Student: The target is a NIPSNAP domain-containing protein from Actinomycetes, possibly just one domain of it, and its only tryptophan sits in a helix at the site. Here is the target: MILEIRTYRLKPGTTDDFVRVMREEAVPMLEKAGIRVVDCGSSLVAEEGHEEAYLIRAFASLDEHREQEEAFYASDTWRRGPREGVVSRIESYHSIVIETPEEAAAILRRD

And the starting nanobody, numbered sequentially rather than by an antibody scheme: QVQLVESGGGVVQTGDSLMLSCTVSGHDDDFEKVGWFRQTPRKQREFVAAIINLDGKEIYGNSVKGRFTVSRDNAKNMVYLRMNSLKPEDTAVYFCAVSWGLGGGVRRADQYSYWGQGTQVTVSS

What surrounds that tryptophan?

Tutor: Around the target's W78, helices and strands offer a mix of charged, aromatic and aliphatic side chains. Every structure and binding effect here, however believable, is computed rather than measured.

Student: Are E32F in the binder's CDR1 and D110S in CDR3 likely to strengthen binding?

Tutor: No, they probably weaken it. Two acids are removed, but neither the start nor this candidate has a reliable pose, so contacts cannot say why.

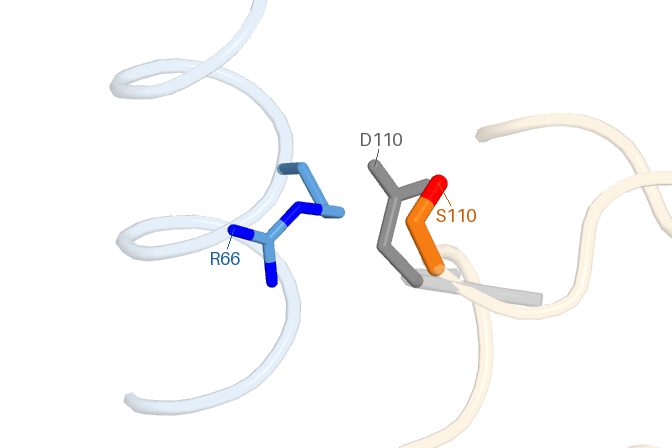
D110S near the target's R66, with the old side chain gray, the new one orange and target residues blue, as in all close-ups. Each close-up shows one of several predicted models, with close polar atoms joined by dashes; the description keeps to bonds found in a majority of the models.

Student: Where does a candidate with L102R and Y112W stand against the best design so far, still the start?

Tutor: Behind it, in the predictions. CDR3 gains a positive charge and a larger ring, with no settled placement to explain the loss.

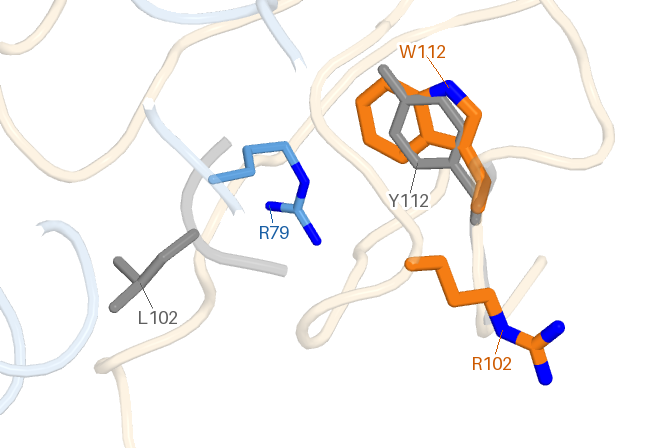
L102R and Y112W with the target's R79, the old binder laid onto the new pose.

Student: I'm thinking about S99T with L102A. Worth it?

Tutor: Not for binding; no change is expected. CDR3 gains a methyl at one position and loses most of a leucine at another, and the docking remains uncertain.

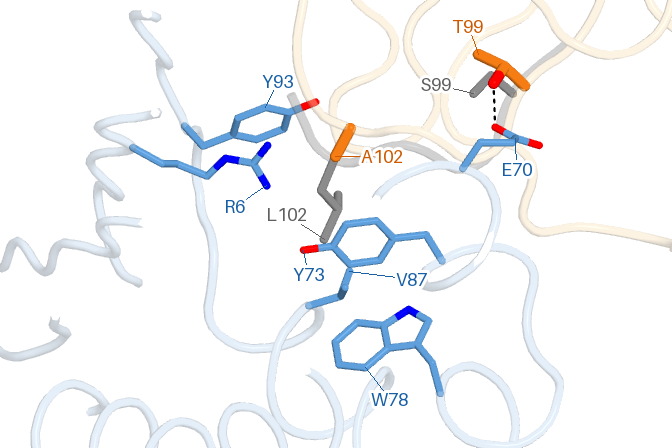
L102A and S99T with the target's E70, Y73, W78 and Y93.

Student: Would E32D with Y112W help binding?

Tutor: No, it probably hurts. Both candidates with Y112W fall behind, but it never appears alone, and there is no dependable interface to inspect.

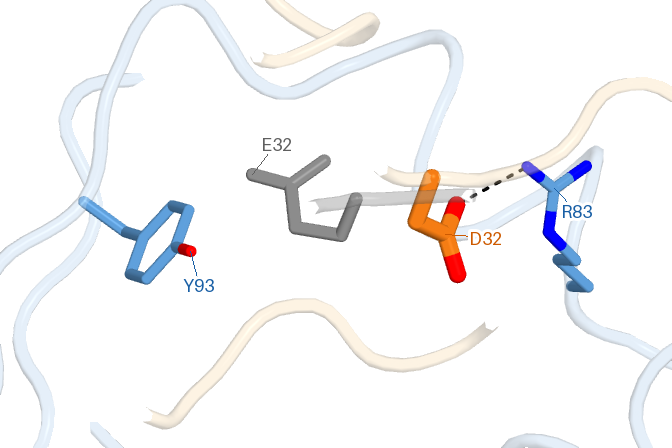
E32D with the target's R83 and Y93.

Student: How does S99V with G104S compare?

Tutor: It is predicted to trail the start. CDR3 gives up a hydroxyl at one position and glycine's flexibility at another; without a trustworthy pose, the cause is unclear.

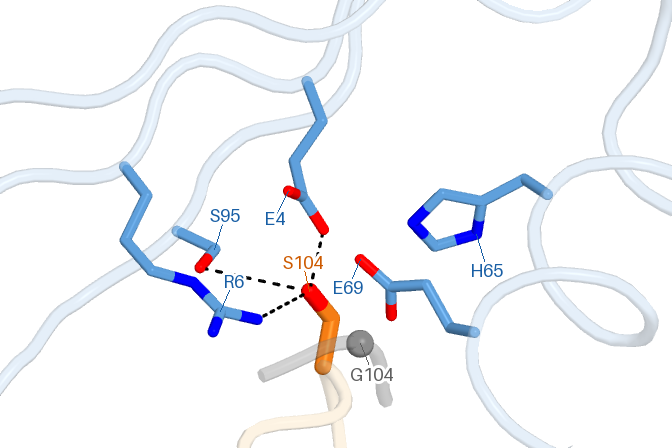
G104S with the target's H65, E69 and S95.

Student: Is D110W worth making?

Tutor: Probably not; binding is predicted to fall. This single edit suggests the small acid suits that position better than a bulky ring, though the model cannot yet place it.

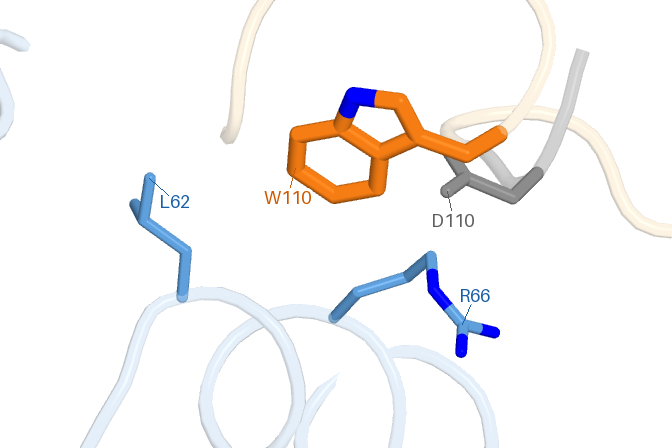
D110W with the target's L62 and R66.

Student: Are D55S in CDR2 and G101T in CDR3 likely to improve binding?

Tutor: No, they probably weaken it. An acid goes and a glycine gains a branched side chain, again with no firm contacts to interpret.

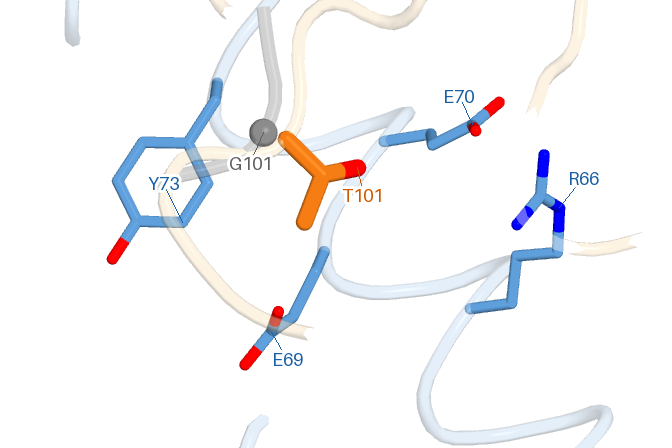
G101T with the target's E69, E70 and Y73.

Student: Where does H27Y in CDR1, with D55R, land?

Tutor: About level with the start, as modelled. Even a charge reversal in CDR2 leaves the binding mode unresolved.

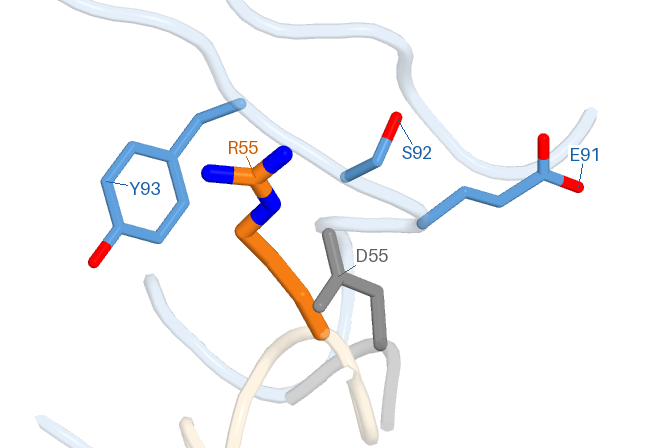
D55R with the target's E91, S92 and Y93.

Student: Is L102I worth a try?

Tutor: No gain or loss in binding is expected. It only moves a hydrophobic branch, and the pose stays doubtful. The start remains the best design so far.

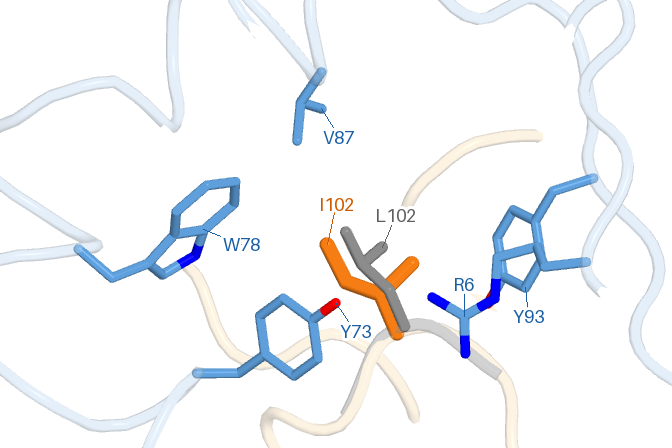
L102I with the target's Y73, W78 and Y93.

Student: Is E32D with G105Y likely to strengthen binding?

Tutor: Yes, a large gain is predicted, and both edits carry forward. A credible pose now emerges. The binder's D32 hydrogen-bonds to Y93 on a target strand, while Y105 in CDR3 lies against the helix residues H65 and R66 and hydrogen-bonds to H65. Tyrosine supplies a flat surface and a polar group that glycine lacks. It may be the anchor, since E32D gave no such pose alongside Y112W, but neither edit is isolated.

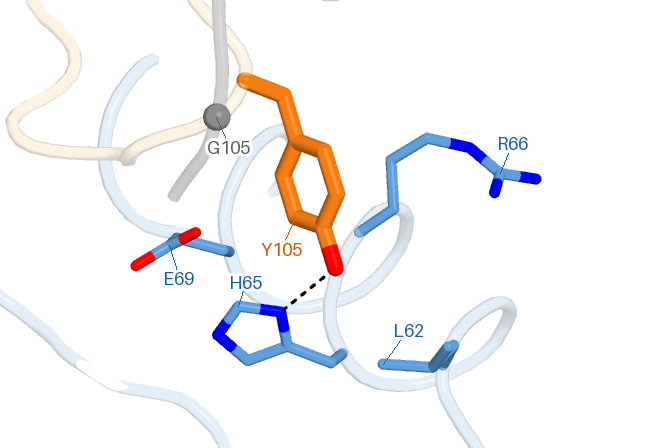
G105Y with the target's L62, H65, R66 and E69.

Student: Where does adding W100Y and G101S leave us?

Tutor: Ahead in the predictions, so both stay. The binder's W100 rested on the target's R79 and R83; Y100 rests on Y73, A74 and R79, with a backbone hydrogen bond to E70. G101 only grazed the target's Y73 and Y93, whereas S101 hydrogen-bonds to E70, an acid well suited to a hydroxyl.

The pose also shifts. The binder's D30 replaces D29 as the salt-bridge partner of R79, D32 loses its bond to Y93, and L102 leaves Y73. The gain may belong to the whole rearrangement.

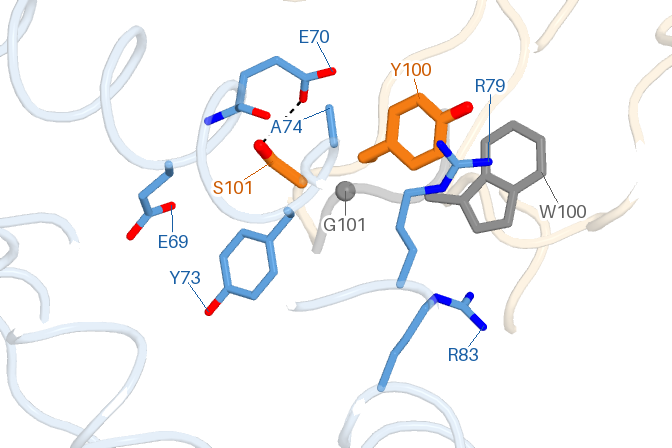
W100Y and G101S with the target's E70, Y73, A74, R79 and R83.

Student: What about K33R with R108Y? Worth it?

Tutor: Not for binding; it is expected to stay about the same, so neither is kept. Position 33 makes no lasting contact either way. The binder's R108 sat against the target's R66, positive beside positive, and Y108 keeps the packing without that repulsion. Yet hydrogen bonds elsewhere in CDR3 are both lost and gained, and the contacts don't explain why the relief yields nothing.

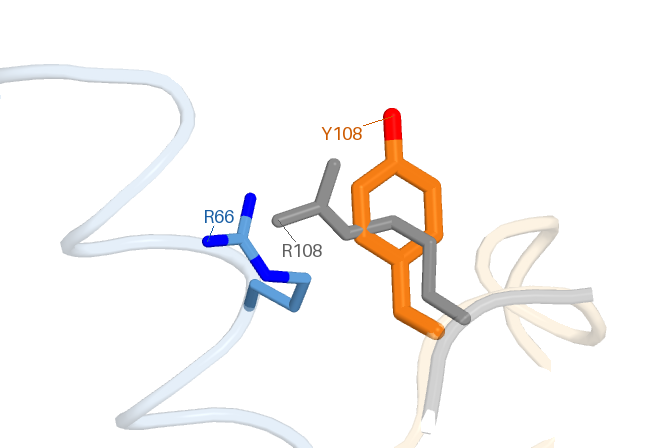
R108Y with the target's R66.

Student: Would G103D and Y105V strengthen binding?

Tutor: No, they probably weaken it greatly. The binder's G103 made a backbone hydrogen bond to Y93; D103 instead puts an acid near the target's E69. V105 loses the tyrosine's hold on H65 and R66, and the binder's R108 and D110 lose their packing and salt bridge with R66. Repulsion and a missing anchor could each contribute.

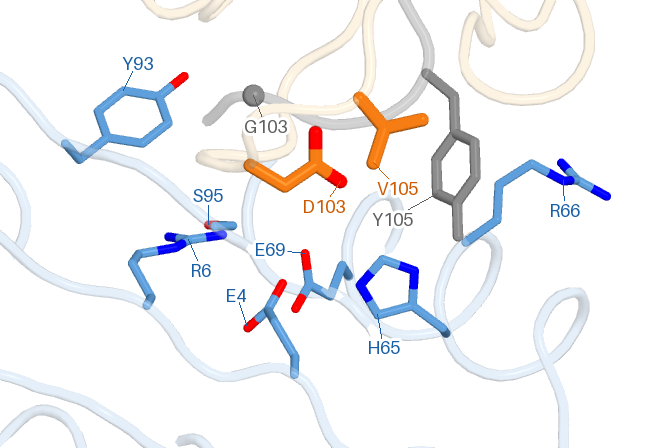
G103D and Y105V with the target's H65, R66, E69 and Y93.

Student: Where does D30H with S113Q stand?

Tutor: Behind the best design so far, by prediction. The binder's D30 packed against the target's R79 and R83, with a salt bridge to R79 and a backbone hydrogen bond to R83. Histidine keeps only the backbone bond. At the end of CDR3, Q113 touches A74 in place of serine's hydrogen bond to E70, and S99 and Y100 lose their bonds to E70 too. Either set of losses might matter.

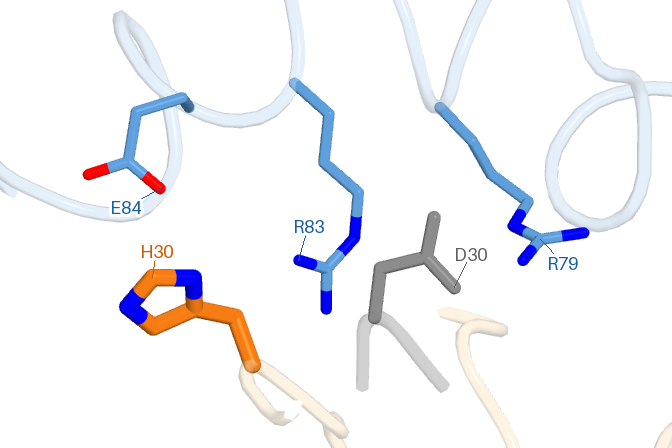
D30H with the target's R79, R83 and E84.

Student: And D30L with S99T, is that worthwhile?

Tutor: Probably not; binding is predicted to fall sharply. The binder's T99 preserves serine's hydrogen bond to the target's E70, while L30 merely leans on R83, without the salt bridge or backbone bond. I infer that losing the acid beside these arginines is the main cost, though the edits come together.

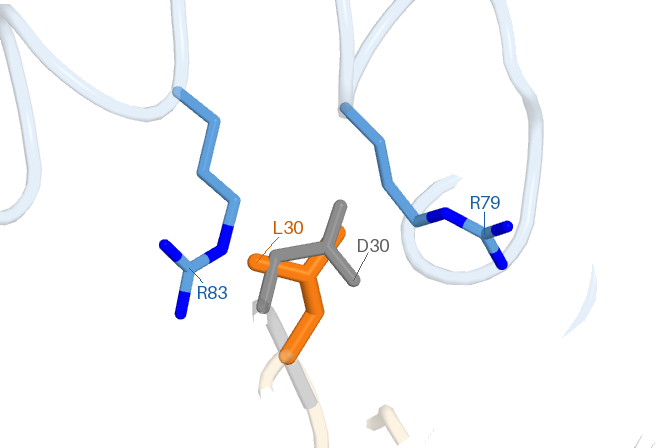
D30L with the target's R79 and R83.

Student: Is F31Y likely to help binding?

Tutor: Yes, likely, and it is kept. Both rings at this CDR1 position only brush the target's R83. The binder's Q111 newly packs against R66, but the contacts don't really explain the benefit of the added hydroxyl.

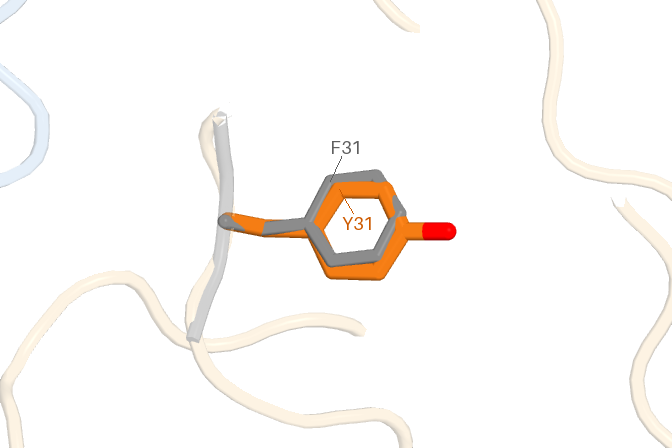
F31Y, with no target residue close enough to be drawn.

Student: How does D30N with G103S compare?

Tutor: It is modelled to fall behind. Asparagine has aspartate's shape without its charge, and it hardly reaches the target's R79 and R83. S103 trades glycine's backbone bond to Y93 for packing against E69, and the binder's S99 and Y100 lose their bonds to E70. Every replacement of D30 has lost the salt bridge and fared worse, which suggests the charge matters, though each had a companion edit.

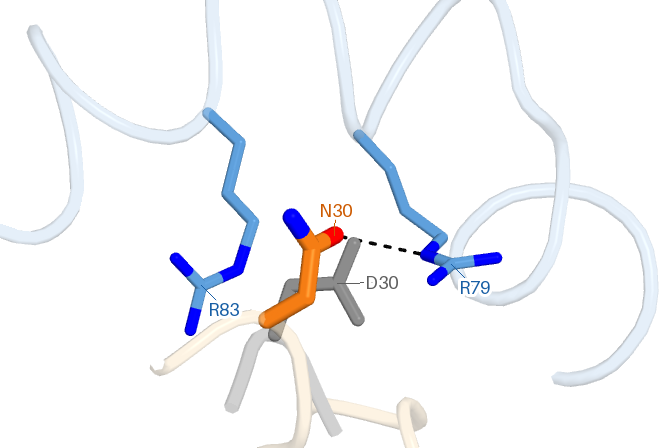
D30N with the target's R79 and R83.

Student: Is G104P with R108Y worth it?

Tutor: Probably, yes. A gain in binding is predicted, and both carry forward. The binder's G104 had no stable contact, whereas proline fits against the target's H65 and S95 and may stiffen the loop. Y108 again packs on R66 without the repulsion. In CDR2, I52, L54 and D55 gain packing with the target's Y93, I90 and S92 respectively, though S101 loses its bonds to E70 and L102 its bond to R6. R108Y brought no gain alongside K33R, which points toward the proline without isolating it.

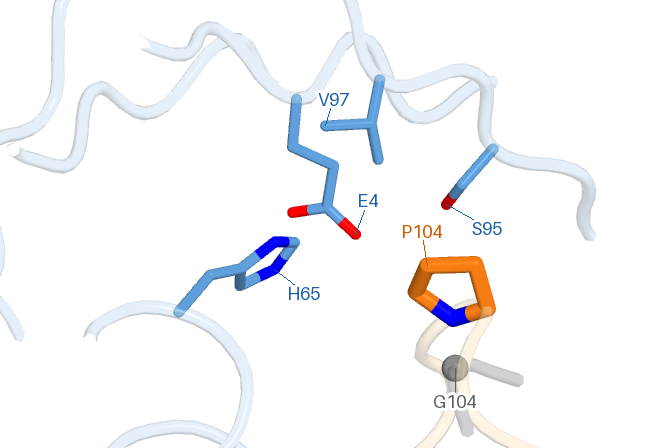
G104P with the target's E4, H65, S95 and V97.

Student: Are L54V and G103S likely to strengthen binding?

Tutor: Yes, likely, and both are kept. The smaller V54 gives up leucine's contact with the target's V87 but keeps I90 and Y93. S103 packs against E69, where glycine in this design made a backbone hydrogen bond. The binder's K33 gains a hydrogen bond to Y93, L102 regains its bond to R6, and S101 takes over from Y100 against Y73. G103S also appeared in the losing candidate with D30N, so its value may depend on its surroundings.

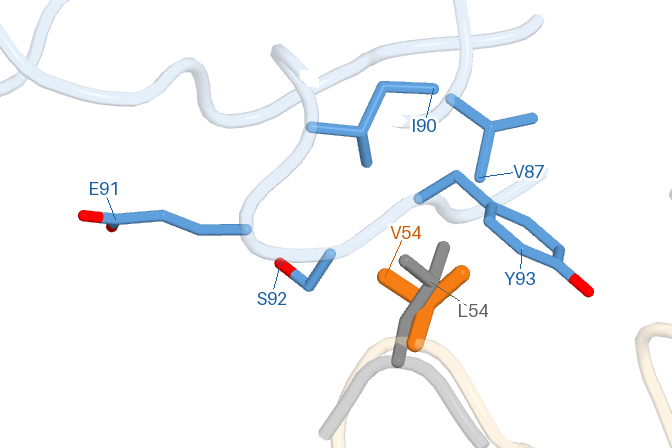
L54V with the target's V87, I90 and Y93.

Student: Which design comes out best overall?

Tutor: That last candidate, predicted to bind far better than the start and with a confidently modelled interface. It carries F31Y, E32D, L54V, W100Y, G101S, G103S, G104P, G105Y and R108Y: QVQLVESGGGVVQTGDSLMLSCTVSGHDDDYDKVGWFRQTPRKQREFVAAIINVDGKEIYGNSVKGRFTVSRDNAKNMVYLRMNSLKPEDTAVYFCAVSYSLSPYVRYADQYSYWGQGTQVTVSS

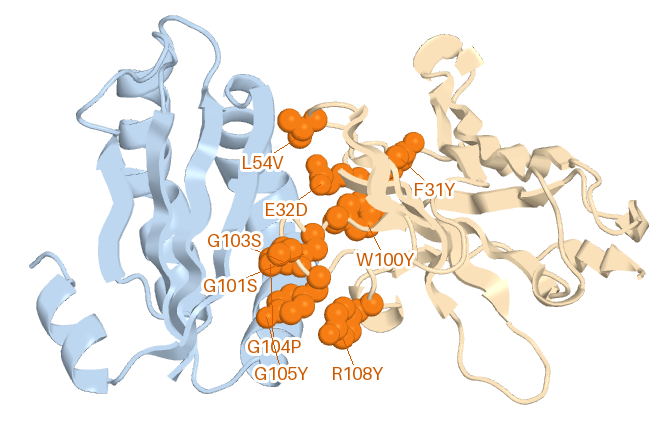
The whole final complex, target pale blue and binder pale orange, with side chains that differ from the start as orange spheres.

Student: So what does this target want from a binder?

Tutor: The predictions favor acids facing its arginines: the binder's D28 and D30 pair with R79, and D110 with R66. They favor tyrosines against the helices, with Y105 on H65 and R66, Y108 on R66 and Y100 on R79. Q111 adds a hydrogen bond to the backbone of R66.

Within CDR3, hydrophobic L102 sits among the target's Y73, W78 and Y93, flanked by small serines, while P104 meets H65 and S95. The target's Y93 takes both kinds of partner: hydrogen bonds from the binder's D32 and K33, and aliphatic packing from I52 and V54.

The predictions argue against removing the acid at binder position 30 or 110, placing an acid beside the target's E69, or shrinking Y105. Most of those lessons come from paired edits, so they are inferences, and whether any of these designs really binds remains unknown.